User: The target is a DUF7660 domain-containing protein from Chitinibacteraceae.

Target sequence: MTTEAQTGSAPVGTLYELLQNVTDATSFLIFAHALQQDHAQRGEHWSAQNIADYLAAALDWADSTHLGKTQGLNDAPPWKRFAMFLYYGRSYP

Starting antibody Fv, numbered sequentially along each chain: VH: EVQLVESGGGLVQPGGSLRLSCAASGFTIDDYAMSWVRQAPGKGLEWVSLISRRRSNTYYADSVKGRFTISRDNSKNTLYLQMNSLRAEDTAVYYCARLPRPGDPDNRNVWGQGTLVTVSS VL: DIQMTQSPSSLSASVGDRVTITCQASQDIGPFLNWYQQKPGKAPKLLIYDATSLDTGVPSRFSGSGSGTDFTFTISSLQPEDIATYYCQQFASAHNTFGQGTKVEIK

Here is the predicted structure of the unmutated complex.
Amino acid sequence: MTTEAQTGSAPVGTLYELLQNVTDATSFLIFAHALQQDHAQRGEHWSAQNIADYLAAALDWADSTHLGKTQGLNDAPPWKRFAMFLYYGRSYP
Amino acid sequence: EVQLVESGGGLVQPGGSLRLSCAASGFTIDDYAMSWVRQAPGKGLEWVSLISRRRSNTYYADSVKGRFTISRDNSKNTLYLQMNSLRAEDTAVYYCARLPRPGDPDNRNVWGQGTLVTVSS
Amino acid sequence: DIQMTQSPSSLSASVGDRVTITCQASQDIGPFLNWYQQKPGKAPKLLIYDATSLDTGVPSRFSGSGSGTDFTFTISSLQPEDIATYYCQQFASAHNTFGQGTKVEIK
Repeated sequence: MTTEAQTGSAPVGTLYELLQNVTDATSFLIFAHALQQDHAQRGEHWSAQNIADYLAAALDWADSTHLGKTQGLNDAPPWKRFAMFLYYGRSYP
Repeated sequence: EVQLVESGGGLVQPGGSLRLSCAASGFTIDDYAMSWVRQAPGKGLEWVSLISRRRSNTYYADSVKGRFTISRDNSKNTLYLQMNSLRAEDTAVYYCARLPRPGDPDNRNVWGQGTLVTVSS
Repeated sequence: DIQMTQSPSSLSASVGDRVTITCQASQDIGPFLNWYQQKPGKAPKLLIYDATSLDTGVPSRFSGSGSGTDFTFTISSLQPEDIATYYCQQFASAHNTFGQGTKVEIK
């Protein structure tokens, strides 16, 4: 949810800030569009360089963290957990 | 219980080659991203190379790209760094490390003890 | 590559002092930053992972804060055994670059 200051003159949030703000379908899609733009601008710096690697990284995060349970996401809206899944697809060590 | 042990360091002339080994125990090396990090005498830590888990994508610092090759042998549970065309500025202690993973309950960053490479005439 | 600018390069403080070290990333790295302690002749030891989380067994006087581009590492009350060099490292990209290090000494 944007504040009046963020809507008017505040900078657009970073990819990570948009991720943290995901609560519903609308905020999820805002994040997903930002993720697409991050790939367009900085995809060469993503560890995942193809869709197979991307899915493997996302699933590794999901398996290692129990879909974010270890990061406190059990009480988060499901949209946030879905967004975290997509986010870690770009890079998960 | 989880352990990394480097070996293969030594004295080598400029232009020479050396292969470093990093033997892992207590975990399967293919399941983790692994890296080499070096430290020149009296200097800070410098990332050298990374190999991704399972899919073996490799990445190199600009200073070593084209000269060094990271690899692993899963049957020996060992990480390697092949260093060719060595230069004096490659002189350092070389560490292997297992990278931590965000949110992993077994989130261990594991380092070996280091092995010294000296490149000198 | 993502550049990590760590400051100060060295500091000297008394036992019991609060010590603050900063790292700035050249681009947004989210929370993907670790802090390490390295004593002479030893491999680095992880203290703080994911910017703010203490590694197991690390004393509570150590803390980390920040996300995005600006990060802070704090020792709330410096002890003699904390003499070491401290490093930040980002792992948001495959090129896991380090800060230049901060040498901490006791007066």

Advisor: All structures and binding changes here are computed, not measured.

User: Does swapping light Phe32 to Leu leave affinity intact?

Advisor: Yes, predicted affinity holds. Phe32 packs against target Tyr87 and Tyr88, while Leu only grazes them, so the ring seems dispensable. The starting design stays.

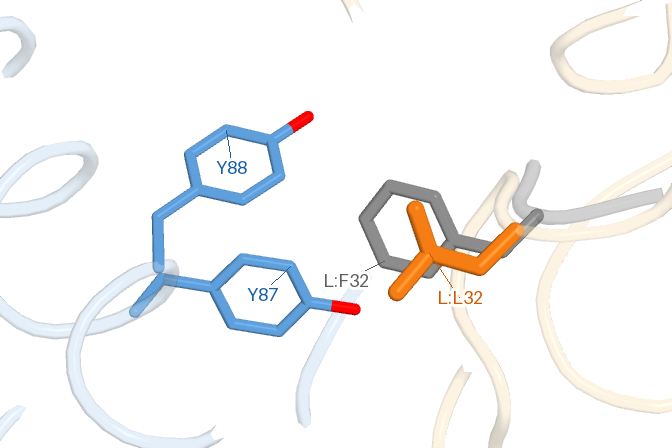
Light Phe32 to Leu beside Tyr87 and Tyr88, with the old side chain gray, the new orange and target residues blue. Here and below, any dashes link polar atoms that lie close in one sampled model; the description keeps to bonds found in a majority of the models.

User: Is the light Asp28 to Gly variant a stronger binder?

Advisor: No, it is predicted to be weaker. Asp28 lies loosely against target Thr14, Leu15 and Tyr16, where a helix begins and a negative charge may be welcome. Gly yields no reliable pose.

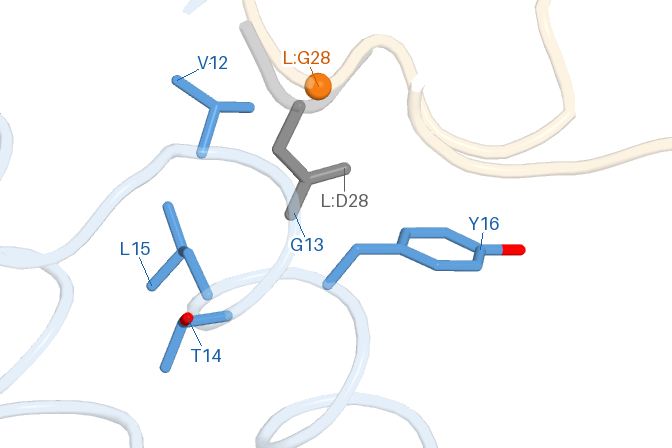
Light Asp28 to Gly near target Thr14, Leu15 and Tyr16.

User: True or false: light Ile29 to Val weakens binding.

Advisor: False; predicted binding barely shifts. Neither residue keeps contact with the target. A backbone hydrogen bond appears between light Ala94 and target His45, but the swap is not kept.

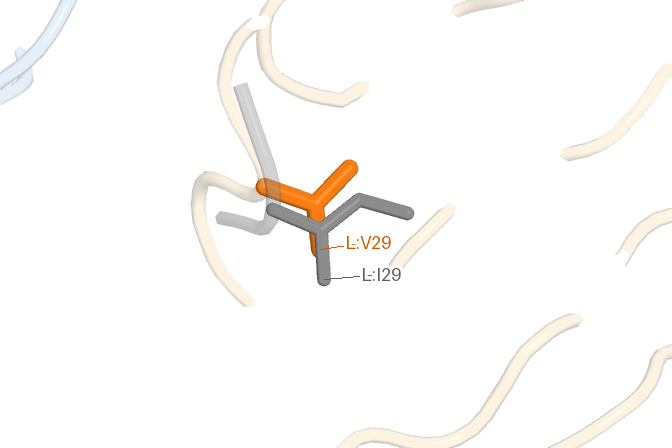
Light Ile29 to Val, with no target residue close enough to show.

User: How do heavy Pro102 to Gly and heavy Asp104 to Gly together affect the favourability of binding?

Advisor: It goes down in the prediction. Pro102 packs on target Tyr88, Tyr92 and Pro93 and hydrogen-bonds to Tyr92 through its backbone, while Asp104 rests on target Ser64. The glycines keep little of this, and the loop loses its hold on target Thr70. Added flexibility may contribute, but neither swap can be blamed alone.

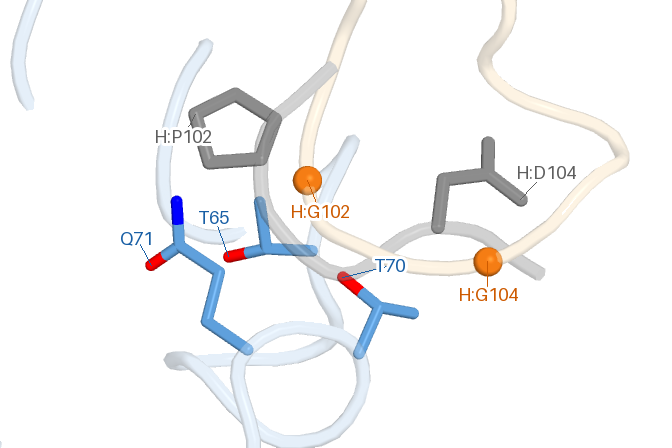
Heavy Pro102 and Asp104 to Gly near target Thr65, Thr70 and Gln71, with the old binder laid onto the new pose.

User: How would heavy Gly103 to Leu change the interaction?

Advisor: It is expected to weaken it greatly. The Gly103 backbone hydrogen-bonds to target Thr70, whereas Leu gives no dependable pose. This spot probably lacks room for a side chain, or needs a bend that suits glycine.

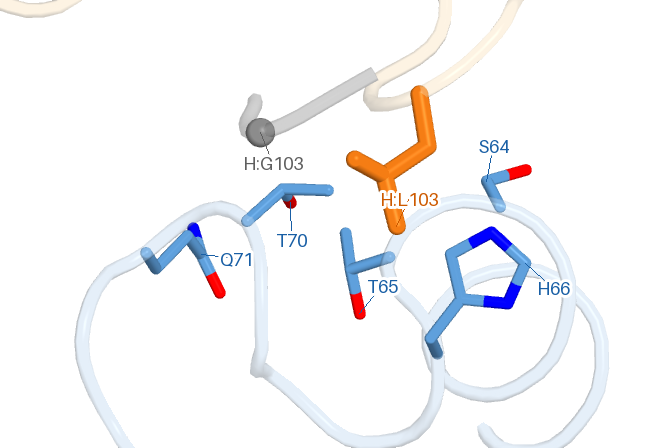
Heavy Gly103 to Leu, laid onto the earlier pose, near target Ser64, Thr65 and Thr70.

User: Does light Ala92 to Asp leave affinity intact?

Advisor: Predicted affinity actually increases. Asp keeps Ala's backbone hydrogen bond to target Ser91 and adds a salt bridge with target Arg90. That charge pairing likely explains the gain, and this becomes the best design so far.

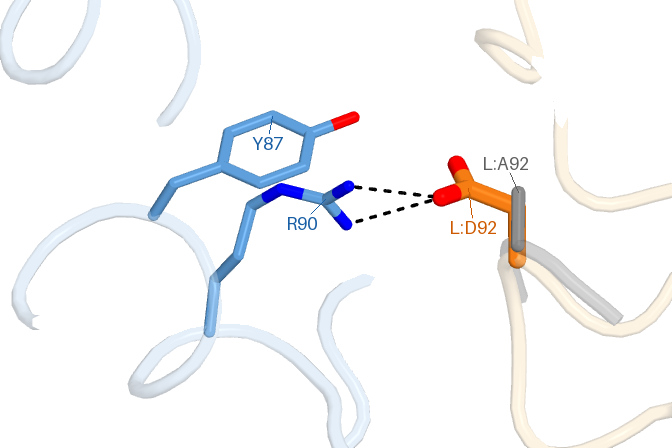
Light Ala92 to Asp beside target Tyr87 and Arg90.

User: Is the light Ala94 to Ser variant a stronger binder?

Advisor: No, it is predicted to bind about as well. Both residues hydrogen-bond to target Ser47 through the backbone, and Ser's added packing there seems to offer little. Ala stays.

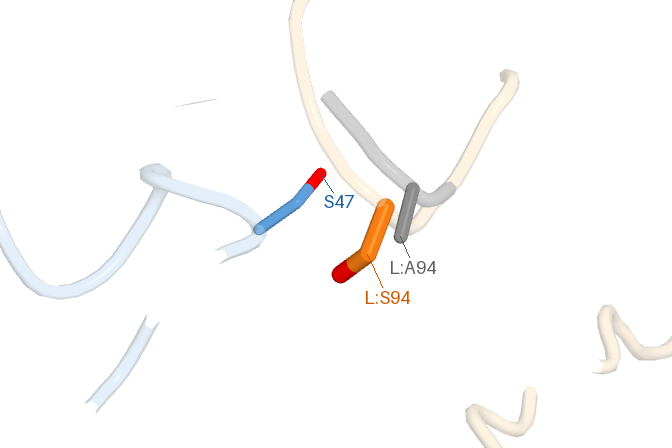
Light Ala94 to Ser beside target Ser47.

User: True or false: light Asp28 to Thr weakens binding.

Advisor: True, according to the prediction. Thr packs on target Thr14, which Asp only brushes, but closer contact apparently cannot replace the carboxylate.

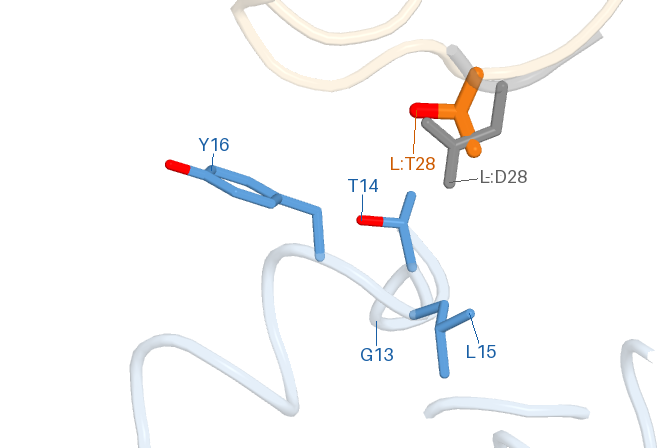
Light Asp28 to Thr near target Thr14, Leu15 and Tyr16.

User: How does light Asp28 to Lys affect the favourability of binding?

Advisor: The computed favourability falls. Lys also packs on target Thr14, and light Asp92 gains a backbone hydrogen bond to target Arg90. Still, Gly, Thr and Lys all remove the negative charge, suggesting that it suits the partially positive start of the target helix. Asp stays.

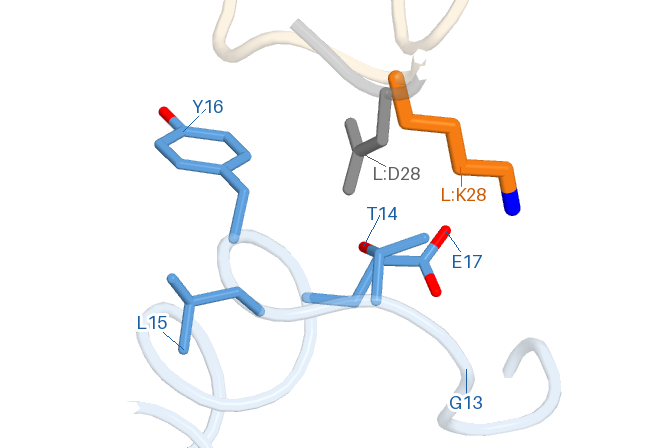
Light Asp28 to Lys near target Thr14, Tyr16 and Glu17.

User: How would heavy Asp104 to Tyr change the interaction?

Advisor: The prediction suggests it wouldn't. Asp now only skims target Thr65 and Tyr92. Tyr packs on target Ser64, and light Asp28 gains a hydrogen bond to the target Leu15 backbone, but heavy Pro102 loses its packing on target Tyr88. These may cancel out, and Asp remains.

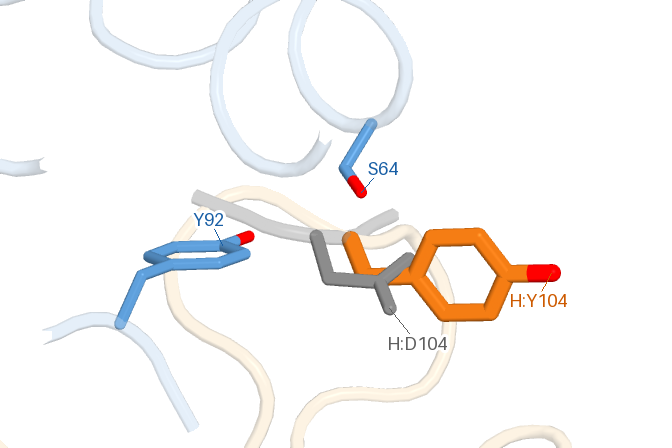
Heavy Asp104 to Tyr near target Ser64 and Tyr92.

User: Do heavy Leu99 to Phe and light Ile29 to Val together leave affinity intact?

Advisor: They raise predicted affinity. Leu99 has no lasting target contact in the best design so far, whereas Phe just reaches target Pro93, and heavy Ser52 now packs there too. Val29 remains away from the target and made little difference alone, so the likelier cause is the larger ring filling space around the proline. Both swaps carry forward.

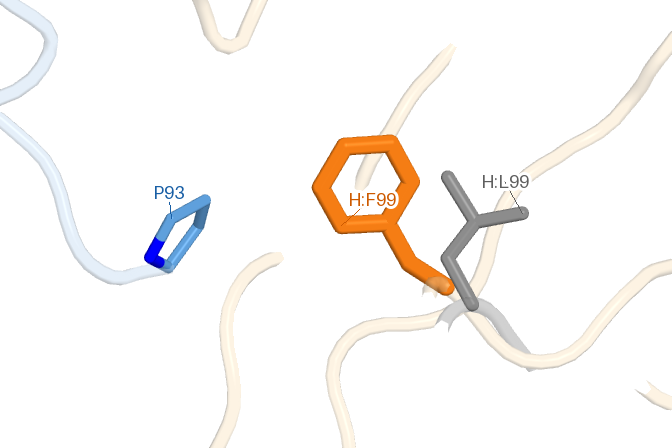
Heavy Leu99 to Phe beside target Pro93.

User: Is the variant with heavy Pro105 to Phe and light Pro31 to Leu a stronger binder?

Advisor: No, it is predicted to be much weaker. Phe105 packs on target His66 and Thr70, where Pro made little contact, and Leu31 keeps the packing on target Tyr16. However, heavy Ser52 loses target Pro93, and light Gln27 loses target Arg42. The contacts don't explain so large a drop; either proline may help shape its loop.

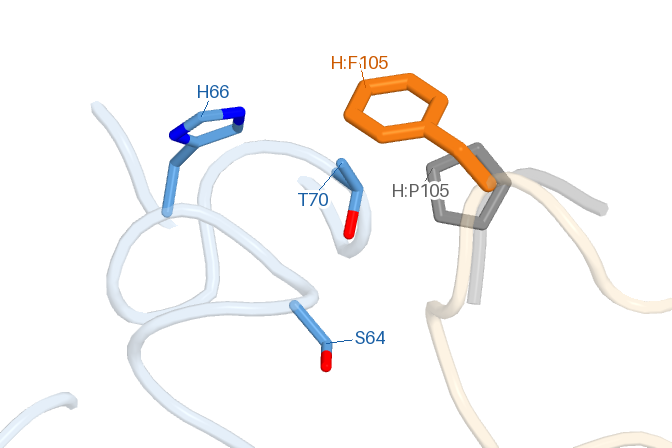
Heavy Pro105 to Phe near target Ser64, His66 and Thr70.

User: True or false: heavy Gly103 to Asp with light Pro31 to Ile weakens binding.

Advisor: True, and the predicted loss is large. Asp103 trades the backbone bond to target Thr70 for a hydrogen bond to Ser64 and packing on Thr65, while Ile31 still meets target Tyr16. The pose shifts, and light Ala94 switches its bond from target Ser47 to His45. This fits a need for glycine at heavy 103, though losing Pro31 could also matter.

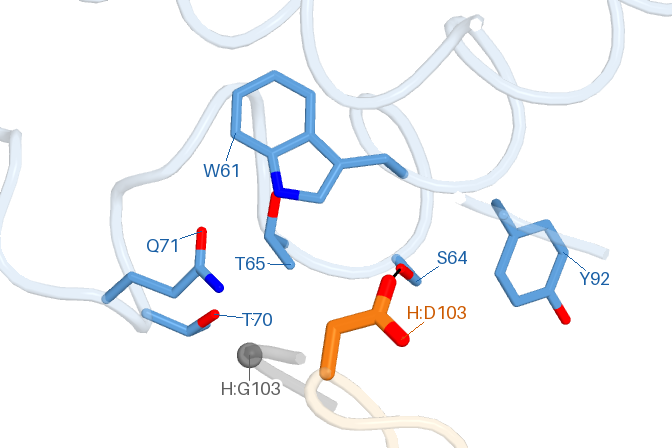
Heavy Gly103 to Asp near target Ser64, Thr65 and Thr70.

User: How does light His95 to Tyr affect the favourability of binding?

Advisor: It goes up in the prediction. His has no stable target contact, while Tyr lightly touches target Glu44, His45 and Trp46, and light Ser93 gains a hydrogen bond to the target His45 backbone. The larger ring may help seat the loop. This becomes the best design so far.

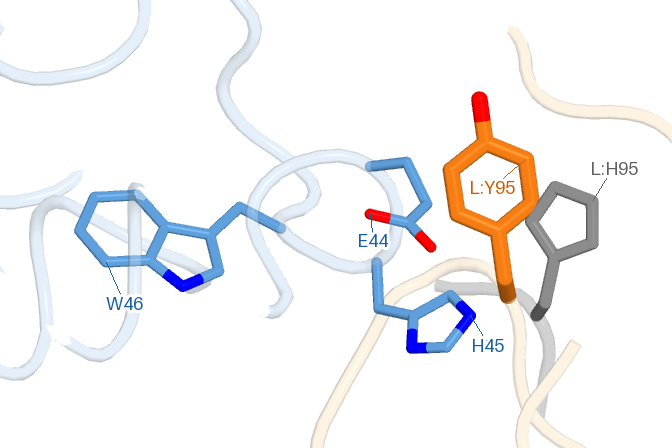
Light His95 to Tyr beside target Glu44, His45 and Trp46.

User: How would heavy Tyr59 to Thr change the interaction?

Advisor: It is expected to weaken it. Tyr packs on target Ser47 and hydrogen-bonds to its backbone, which Thr seems too short to do. Light Ser93 and Ala94 also lose their bonds to target His45 and Ser47, and new heavy-chain contacts with target Thr70 and Pro93 apparently don't compensate.

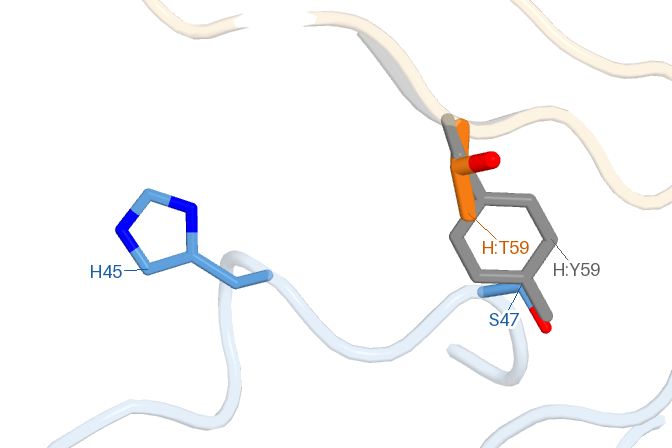
Heavy Tyr59 to Thr near target His45 and Ser47, with the old binder laid onto the new pose.

User: Which design is best overall, and what does this target want?

Advisor: The best combines heavy Leu99 to Phe with light Ile29 to Val, Ala92 to Asp and His95 to Tyr. It is predicted to bind far better than the start, with a confidently modelled interface.

Its sequence: VH: EVQLVESGGGLVQPGGSLRLSCAASGFTIDDYAMSWVRQAPGKGLEWVSLISRRRSNTYYADSVKGRFTISRDNSKNTLYLQMNSLRAEDTAVYYCARFPRPGDPDNRNVWGQGTLVTVSS VL: DIQMTQSPSSLSASVGDRVTITCQASQDVGPFLNWYQQKPGKAPKLLIYDATSLDTGVPSRFSGSGSGTDFTFTISSLQPEDIATYYCQQFDSAYNTFGQGTKVEIK

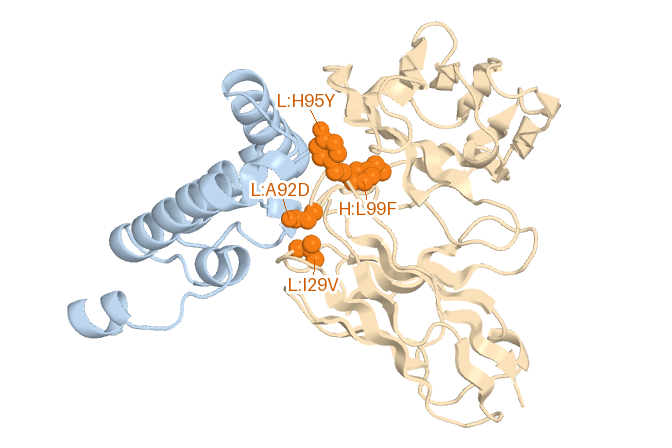
The final complex, with the target pale blue, the binder pale orange and changed side chains as orange spheres.

The predictions favor complementary charge: light Asp92 against target Arg90, and light Asp28 at the helix start beside target Thr14. Heavy Arg53 and Arg101 pair with target Asp60, and heavy Arg55 with target Asp53, though no trial tests them.

They also favor aromatics: heavy Phe99 on target Pro93, heavy Tyr59 on target Ser47, and light Tyr95 near target His45. Heavy Pro102 and Gly103 hold target Tyr92 and Thr70 through backbone hydrogen bonds. Light 29, 32 and 94 and heavy 104 tolerate the single swaps tried.

The predictions argue against adding a side chain at heavy 103, removing the light 28 carboxylate or shortening heavy Tyr59. They also suggest caution with heavy Pro102, heavy Pro105 and light Pro31, although each is replaced only alongside another swap.